# A nanobody against a GYD family protein

The starting design was a 120-residue nanobody modelled against a GYD family protein from Cupriavidus sp. USMAHM13. All structures and binding outcomes here were predicted by computer, not measured.

Target sequence: MPTFIMLTRLNPDAVRSPSGLEQLEREAMKRVRQECPDVKWLNSYAVLGPCDYLDVFTASDIETAARVSTLIRTFGHAQTEIWTATEWDRFKEIVRTLPGPG

Starting nanobody: QVQLVESGGGLVQAGGSLRLSCAASGSLLGERYVGWYRQAPGKQREVVATSYLFRYTYYADSVKGRFTISRDNDKNTVDLQMNNLKPEDTADYYCRALRLGFAEDPADYWGQGTQVTVSS

Here is the predicted structure of the unmutated complex.
Amino acid sequence: MPTFIMLTRLNPDAVRSPSGLEQLEREAMKRVRQECPDVKWLNSYAVLGPCDYLDVFTASDIETAARVSTLIRTFGHAQTEIWTATEWDRFKEIVRTLPGPG
Amino acid sequence: QVQLVESGGGLVQAGGSLRLSCAASGSLLGERYVGWYRQAPGKQREVVATSYLFRYTYYADSVKGRFTISRDNDKNTVDLQMNNLKPEDTADYYCRALRLGFAEDPADYWGQGTQVTVSS
């Protein structure tokens, strides 16, 4: 199953309200687990960059990843960005099958 | 699983200072949402100060400039420095920790509380 990275940035109003952060956890994340049960969550990180969260998950396709992202945007008072990712070992296999210069 | 234990409460005269400490055990506080809440007799529990992601800090208007929340991840504690205390600060003070993240089960932990009494 393909791997996705989801970057989430909280809206300013959510970060100024303790109830907003609680609602992200209780509303948005709960709904994602209910509506997208086939997603496997590998890692979750709080990050100190231009976003607030980085979640790594696998899902069957991009449509499922889009559903996850849309639920967070709808219920979490947040913006999301989805990256496709290839595990390092898988990437090394791809490289080994490419025509080499030598 | 996190266990939270508050300390540092007591009786103090108005204008005085106290430092509350909340020690966490069982798991690191890390990047968790942590905060101090209080409940005065006959009133609803209210947020006093919170800290999240080491960069989002909130203070209730009634305590701004007088109270400071701080975290010590090495000691796994969250503290509330309370200066210029007033009788209206009299309450039971509770520590709270909340984990946000898909790869962990959500958890909402509360301490048992520590009482602060500010005499006039």

Numbering runs sequentially along each chain, not by an antibody scheme. The binder's CDR2 lay against target Pro18, Leu21 and the region around Asp52. Its CDR3 followed the target helix from Glu22 to Arg33, with binder Phe102 among target Met29, Val32, Trp41 and Ile72.

## Trial 1: lysine in place of Tyr33

With lysine in place of Tyr33 in CDR1, the nanobody was predicted to bind worse. The tyrosine had rested against target Pro18, a contact that a flexible, charged chain may have replaced poorly. The variant could not be placed reliably and was dropped.

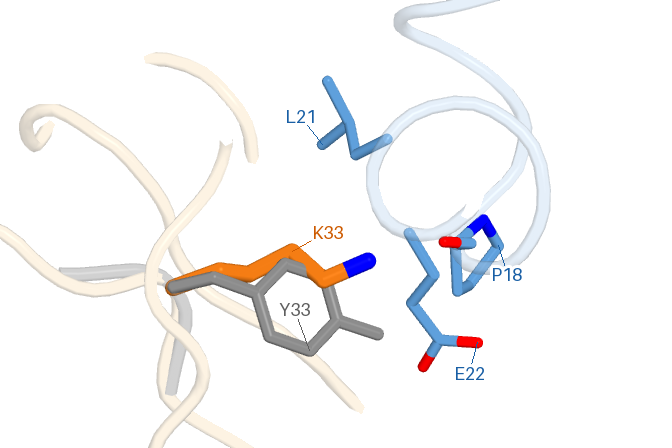
Lysine (orange) in place of binder Tyr33 (gray), overlaid on the earlier pose, with target Pro18, Leu21 and Glu22 in blue. These views use one predicted model apiece and draw its polar contacts as dashes; some don't hold up in repeat predictions, and the text doesn't count them.

## Trial 2: aspartate in place of Arg55 and Pro106

Aspartate in place of both Arg55 in CDR2 and Pro106 in CDR3 was disfavored by the calculation. Arg55 had formed a salt bridge with target Asp52 and hydrogen bonds to the target backbone at Gly49 and Cys51, while Pro106 only grazed target Arg33. Repulsion from Asp52 is plausible, but no dependable pose emerged and neither replacement was tested alone.

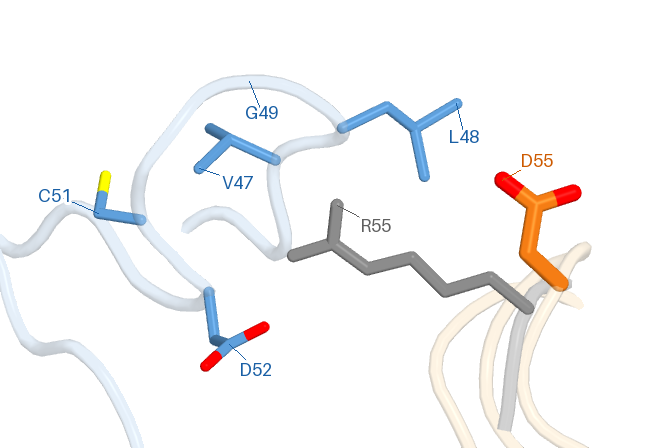
Aspartate in place of binder Arg55, overlaid on the earlier pose near target Gly49, Cys51 and Asp52.

## Trial 3: threonine in place of Gly101, glutamate in place of Asp105

Computed binding went up with threonine in place of Gly101 and glutamate in place of Asp105, and both CDR3 replacements were kept. The glycine backbone had hydrogen-bonded to target Arg33, whereas threonine lay against target Ser44. Neither acid at binder position 105 made a lasting contact. Threonine may have added surface and stiffened the loop, though its share of the gain is unknown.

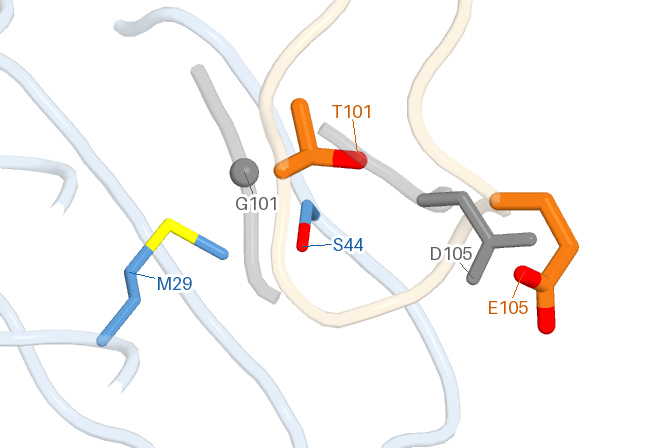
Threonine in place of binder Gly101 and glutamate in place of Asp105, with target Met29 and Ser44.

## Trial 4: alanine in place of Glu31, lysine in place of Tyr33

Alanine in place of Glu31 with lysine in place of Tyr33 ranked higher, and both CDR1 replacements were carried forward. By now Tyr33 lay against target Leu21, Glu22 and Glu25, hydrogen-bonding to the last. Lysine instead formed a salt bridge with Glu22. Binder position 31 had no stable contact before or after.

The pair made CDR1 more positive, which may have suited this acidic stretch of helix. Since the same lysine was disfavored in trial 1, its effect probably depended on Ala31 or the altered CDR3.

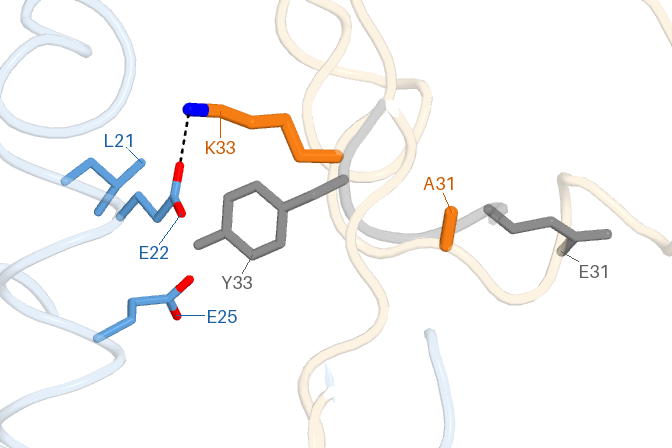
Lysine in place of binder Tyr33 and alanine in place of Glu31, with target Leu21, Glu22 and Glu25.

## Trial 5: phenylalanine in place of Leu100

Phenylalanine in place of Leu100 in CDR3 was predicted to be helpful and entered the best design so far. Both side chains lay against target Glu25, Arg26 and Met29, but the broader ring may have covered their nonpolar portions more fully. Binder Pro106 also gained contact with target Arg26, although binder Leu53 lost target Asp52 and binder Ala103 lost target Asn43 and Ser44.

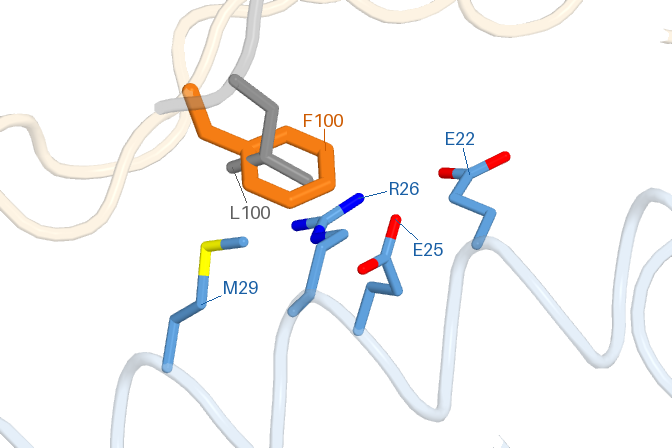
Phenylalanine in place of binder Leu100, with target Glu25, Arg26 and Met29.

## Trial 6: phenylalanine in place of Tyr52, tyrosine in place of Phe100

Phenylalanine in place of Tyr52 in CDR2, together with tyrosine in place of Phe100, ranked far lower than the best design so far. Phe52 still touched target Leu10 and Leu21 but lost the hydrogen bond to target Glu25. Tyr100 kept its predecessor's contacts and bonded to Glu25 itself. The new hydroxyl apparently did not compensate for the old one, and may have carried its own cost in shedding water.

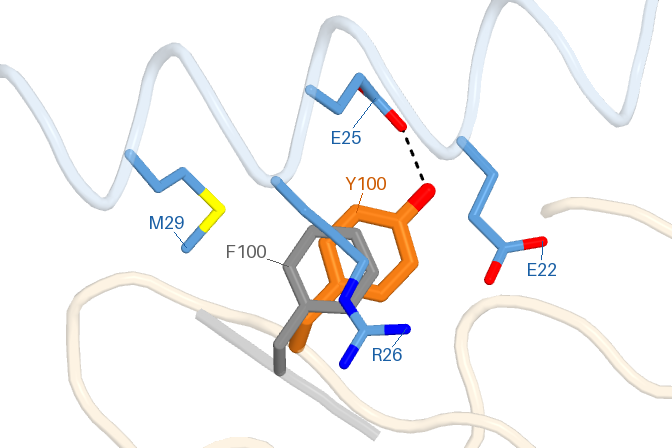
Tyrosine in place of binder Phe100, with target Glu25, Arg26 and Met29.

## Trial 7: tyrosine in place of Arg96, leucine in place of Phe102

Computed binding went down sharply with tyrosine in place of Arg96 and leucine in place of Phe102, both in CDR3. Arg96 had formed a salt bridge with target Glu22, despite lying near the like-charged target Arg26; tyrosine only brushed them. Leucine retained target Met29, Val32, Trp41 and Asp55 but lost Met6, Ile72 and the backbone hydrogen bond to Arg33. The missing charge pair, an underfilled pocket or both could explain the drop.

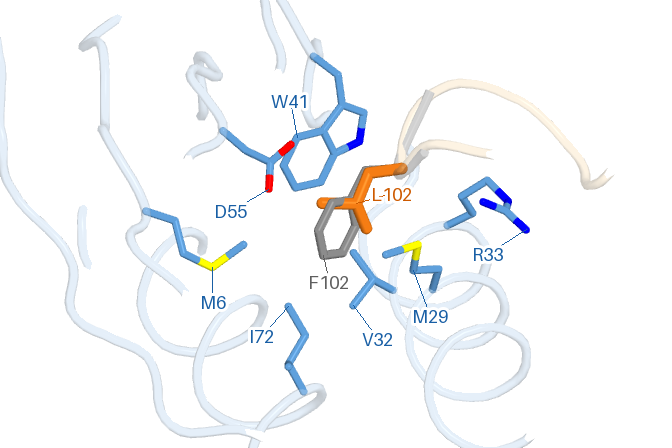
Leucine in place of binder Phe102, among target Met6, Met29, Val32, Trp41 and Ile72.

## Trial 8: aspartate in place of Tyr52

Aspartate in place of Tyr52 was predicted to be very harmful. The tyrosine had covered target Leu10 and Leu21 while hydrogen-bonding to target Glu25. The variant's position was uncertain, but a short acid would be expected to cover the leucines poorly and repel the glutamate.

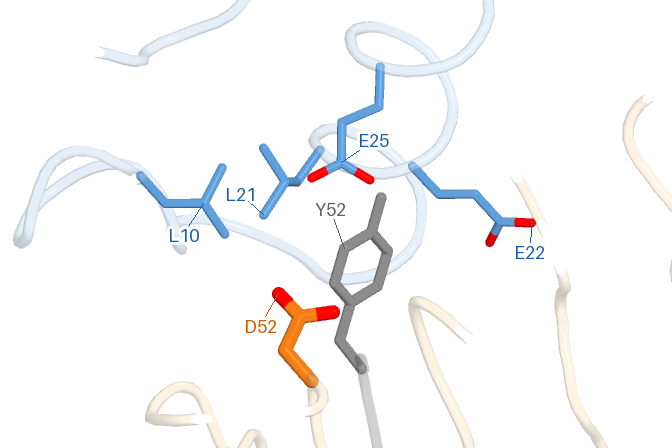
Aspartate in place of binder Tyr52, with target Leu10, Leu21 and Glu25.

## Trial 9: leucine in place of Tyr58, isoleucine in place of Glu104

The calculation strongly disfavored leucine in place of Tyr58 in CDR2 combined with isoleucine in place of Glu104 in CDR3. Tyr58 had leaned on target Pro18, and Glu104 had only skimmed target Arg33. Aromatic rings sit well against proline, so losing the ring may have mattered, but without a trustworthy pose the cause remained open.

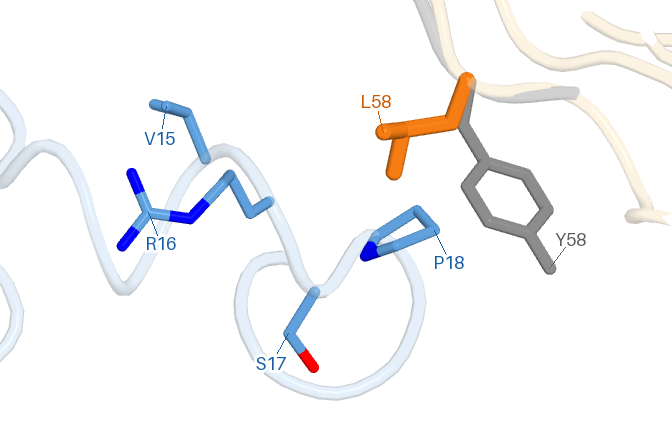
Leucine in place of binder Tyr58, overlaid on the earlier pose beside target Val15 through Pro18.

## Trial 10: histidine in place of Arg55, tyrosine in place of Phe100

With histidine in place of Arg55 and tyrosine in place of Phe100, the design was predicted to bind far worse. No reliable pose was found. Histidine, shorter and mostly neutral, probably could not span target Asp52 and the backbone of target Val47, Gly49 and Cys51 as arginine had. Tyr100, which added a hydroxyl to the ring facing the target helix, may also have contributed.

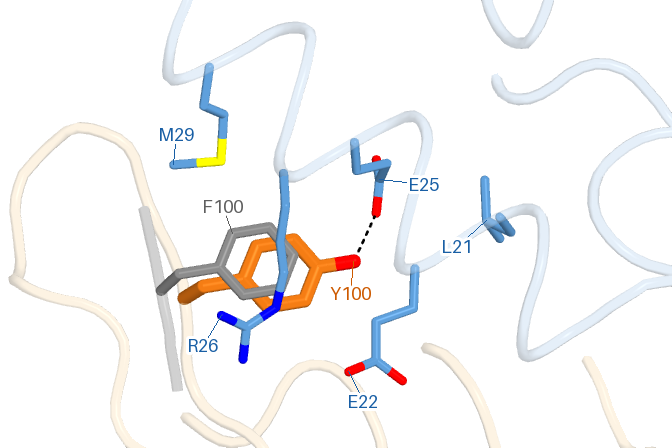
Tyrosine in place of binder Phe100, with target Leu21, Glu22, Glu25, Arg26 and Met29.

## Trial 11: valine in place of Tyr56

Valine in place of Tyr56 in CDR2 ranked far lower. Tyrosine had touched target Leu10, Val15 and Asp52 and hydrogen-bonded to that aspartate; valine reached only Val15. Binder Arg55 also lost its bonds to target Gly49 and Cys51, suggesting that the ring helped seat the surrounding loop.

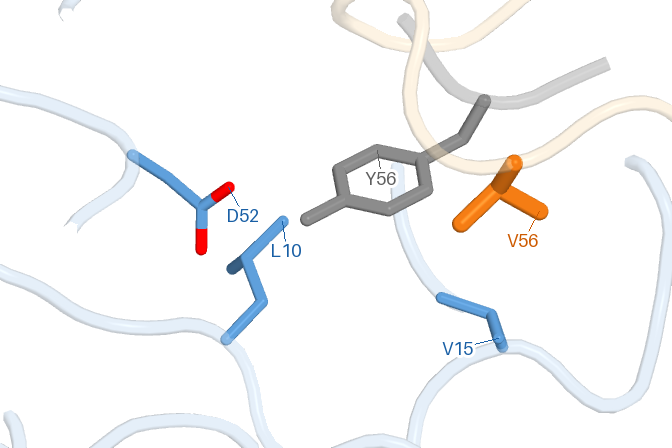
Valine in place of binder Tyr56, with target Leu10, Val15 and Asp52.

## Trial 12: phenylalanine in place of Tyr58

Phenylalanine in place of Tyr58 was predicted to be harmless, ranking about the same, and was not adopted. Either ring rested on target Pro18, so the hydroxyl appeared to add little.

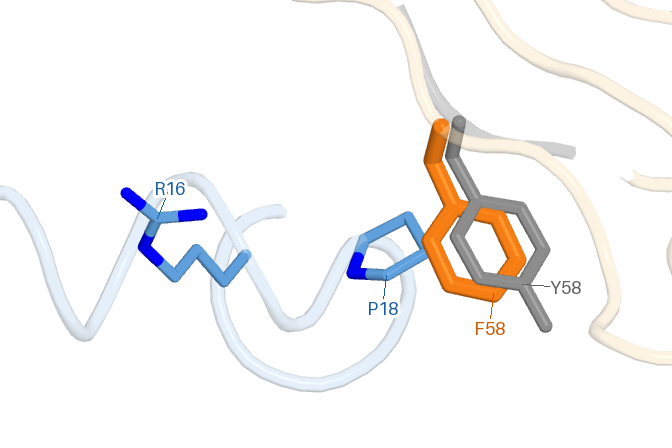
Phenylalanine in place of binder Tyr58, with target Arg16 and Pro18.

## Trial 13: tyrosine in place of Phe100, valine in place of Thr101

Tyrosine in place of Phe100 plus valine in place of Thr101 sent computed binding down steeply. Phe100 had covered target Glu25, Arg26 and Met29, and Thr101 had bonded to target Arg33 through its backbone, as valine could in principle. The variant had no credible placement, and the old contacts did not explain so large a loss.

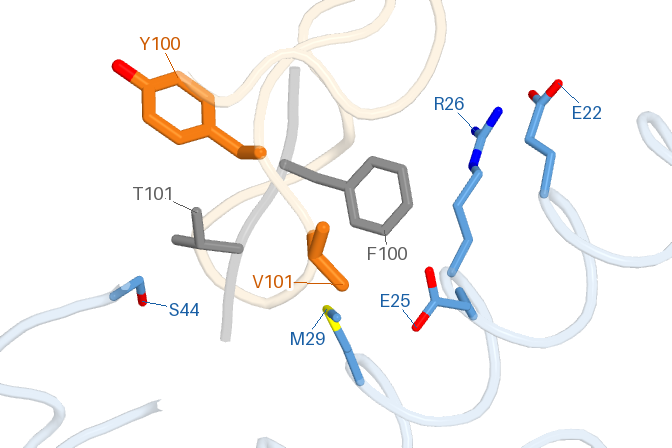
Tyrosine in place of binder Phe100 and valine in place of Thr101, overlaid on the earlier pose with target Glu25, Arg26, Met29 and Ser44.

## Trial 14: valine in place of Phe100

Valine in place of Phe100 was heavily disfavored by the calculation. Its pose was unresolved, but a short, branched side chain probably could not stretch across target Glu25, Arg26 and Met29. That reading agreed with phenylalanine's earlier advantage over leucine.

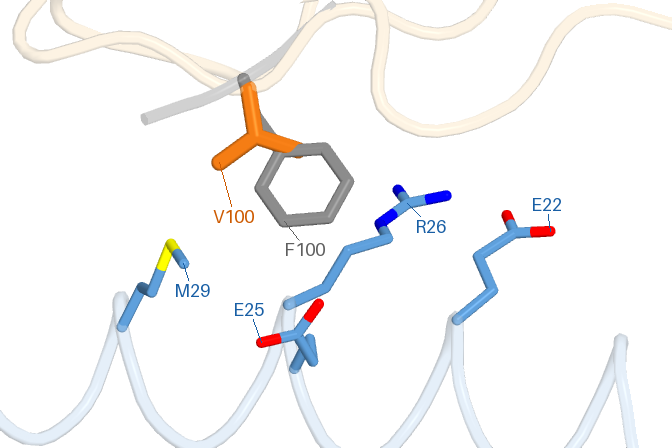
Valine in place of binder Phe100, overlaid on the earlier pose with target Glu25, Arg26 and Met29.

## Trial 15: valine in place of Thr101, leucine in place of Ala103

The design with valine in place of Thr101 and leucine in place of Ala103 ranked far lower. In CDR3, Thr101 had supplied the backbone bond to target Arg33, and Ala103 had lightly touched target Trp41. Losing the hydroxyl or adding bulk might have disturbed binder Phe102 between them, though there was no firm pose to confirm it.

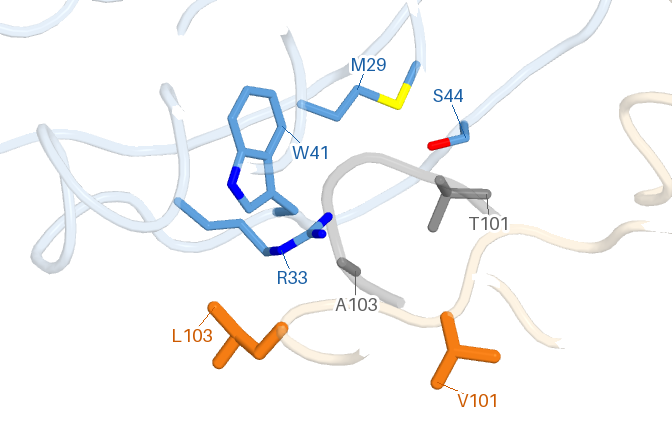
Valine in place of binder Thr101 and leucine in place of Ala103, overlaid on the earlier pose with target Arg33, Trp41 and Ser44.

## Trial 16: valine in place of Tyr56, phenylalanine in place of Tyr58

Combining valine in place of Tyr56 with phenylalanine in place of Tyr58 was predicted to be very harmful. Val56 met target Pro12 and Leu21 instead of Leu10, Val15 and Asp52, while Phe58 kept target Pro18 and added Ser17. Binder Arg55 lost its bond to target Val47. Given trials 11 and 12, valine was the likely cause.

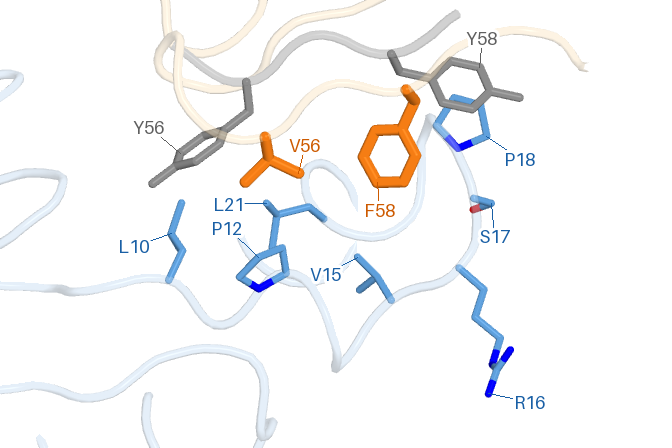
Valine in place of binder Tyr56 and phenylalanine in place of Tyr58, with target Pro12, Val15, Ser17, Pro18 and Leu21.

## Trial 17: phenylalanine in place of Tyr52 and Ala103

With phenylalanine in place of both Tyr52 and Ala103, the nanobody was predicted to bind much worse. The first replacement removed the hydroxyl that bonded to target Glu25, and the second may have crowded target Trp41. The variant found no convincing pose, and the effects could not be separated.

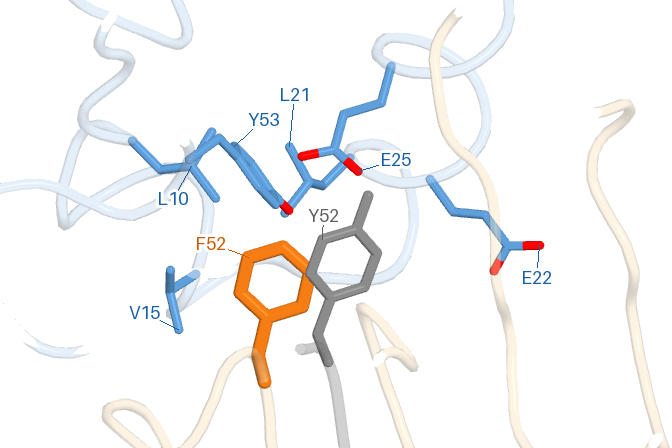
Phenylalanine in place of binder Tyr52, with target Leu10, Leu21 and Glu25.

## Trial 18: asparagine in place of Tyr52

Computed binding went far down with asparagine in place of Tyr52, and the pose was again uncertain. Asparagine is neutral, so repulsion alone was unlikely to explain the aspartate result in trial 8. Both short side chains probably failed to cover target Leu10 and Leu21 while reaching Glu25.

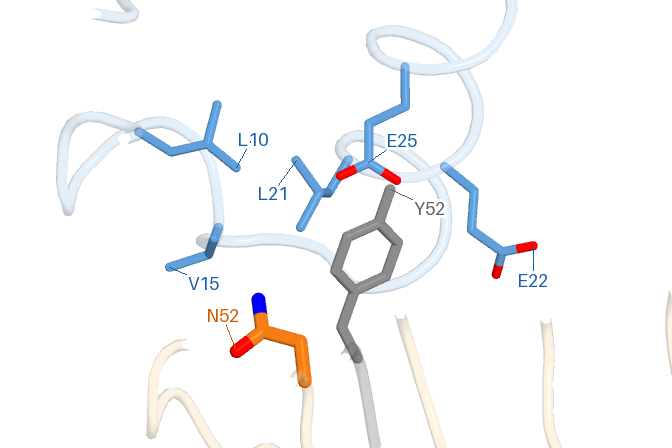
Asparagine in place of binder Tyr52, with target Leu10, Leu21 and Glu25.

## The final design: Ala31, Lys33, Phe100, Thr101 and Glu105

The best design overall came from trial 5 and was predicted to bind far better than the start, with moderate confidence in its modelled interface.

Final nanobody: QVQLVESGGGLVQAGGSLRLSCAASGSLLGARKVGWYRQAPGKQREVVATSYLFRYTYYADSVKGRFTISRDNDKNTVDLQMNNLKPEDTADYYCRALRFTFAEEPADYWGQGTQVTVSS

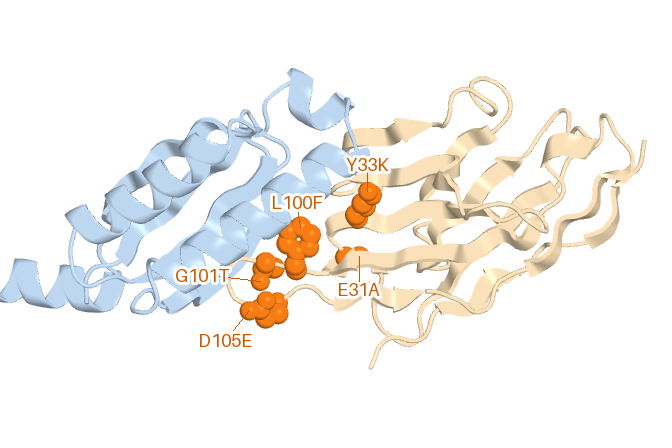
The final complex, with the target pale blue, the binder pale orange and side chains that differ from the start as orange spheres.

## What this target wants from a binder

The predictions favored aromatic side chains in both CDR2 and CDR3. Binder Tyr52 and Tyr56 each combined nonpolar contact with a hydrogen bond to a target acid, Glu25 and Asp52 respectively. Binder position 58 accepted tyrosine or phenylalanine against target Pro18, and position 100 did best with phenylalanine across the helix. Binder Phe102 occupied the pocket around target Trp41, though it was never replaced alone.

The favored design also matched the target's charges: binder Lys33 and Arg96 paired with target Glu22, binder Arg32 with target Glu25, binder Arg55 with target Asp52, and binder Glu105 with target Arg33. Their individual contributions to that design were not isolated.

The calculations argued against short side chains at binder positions 52, 56 and 100. Evidence from paired replacements also suggested caution with Phe52, Tyr100, Val101, bulk at position 103, and the loss of Arg55 or Arg96.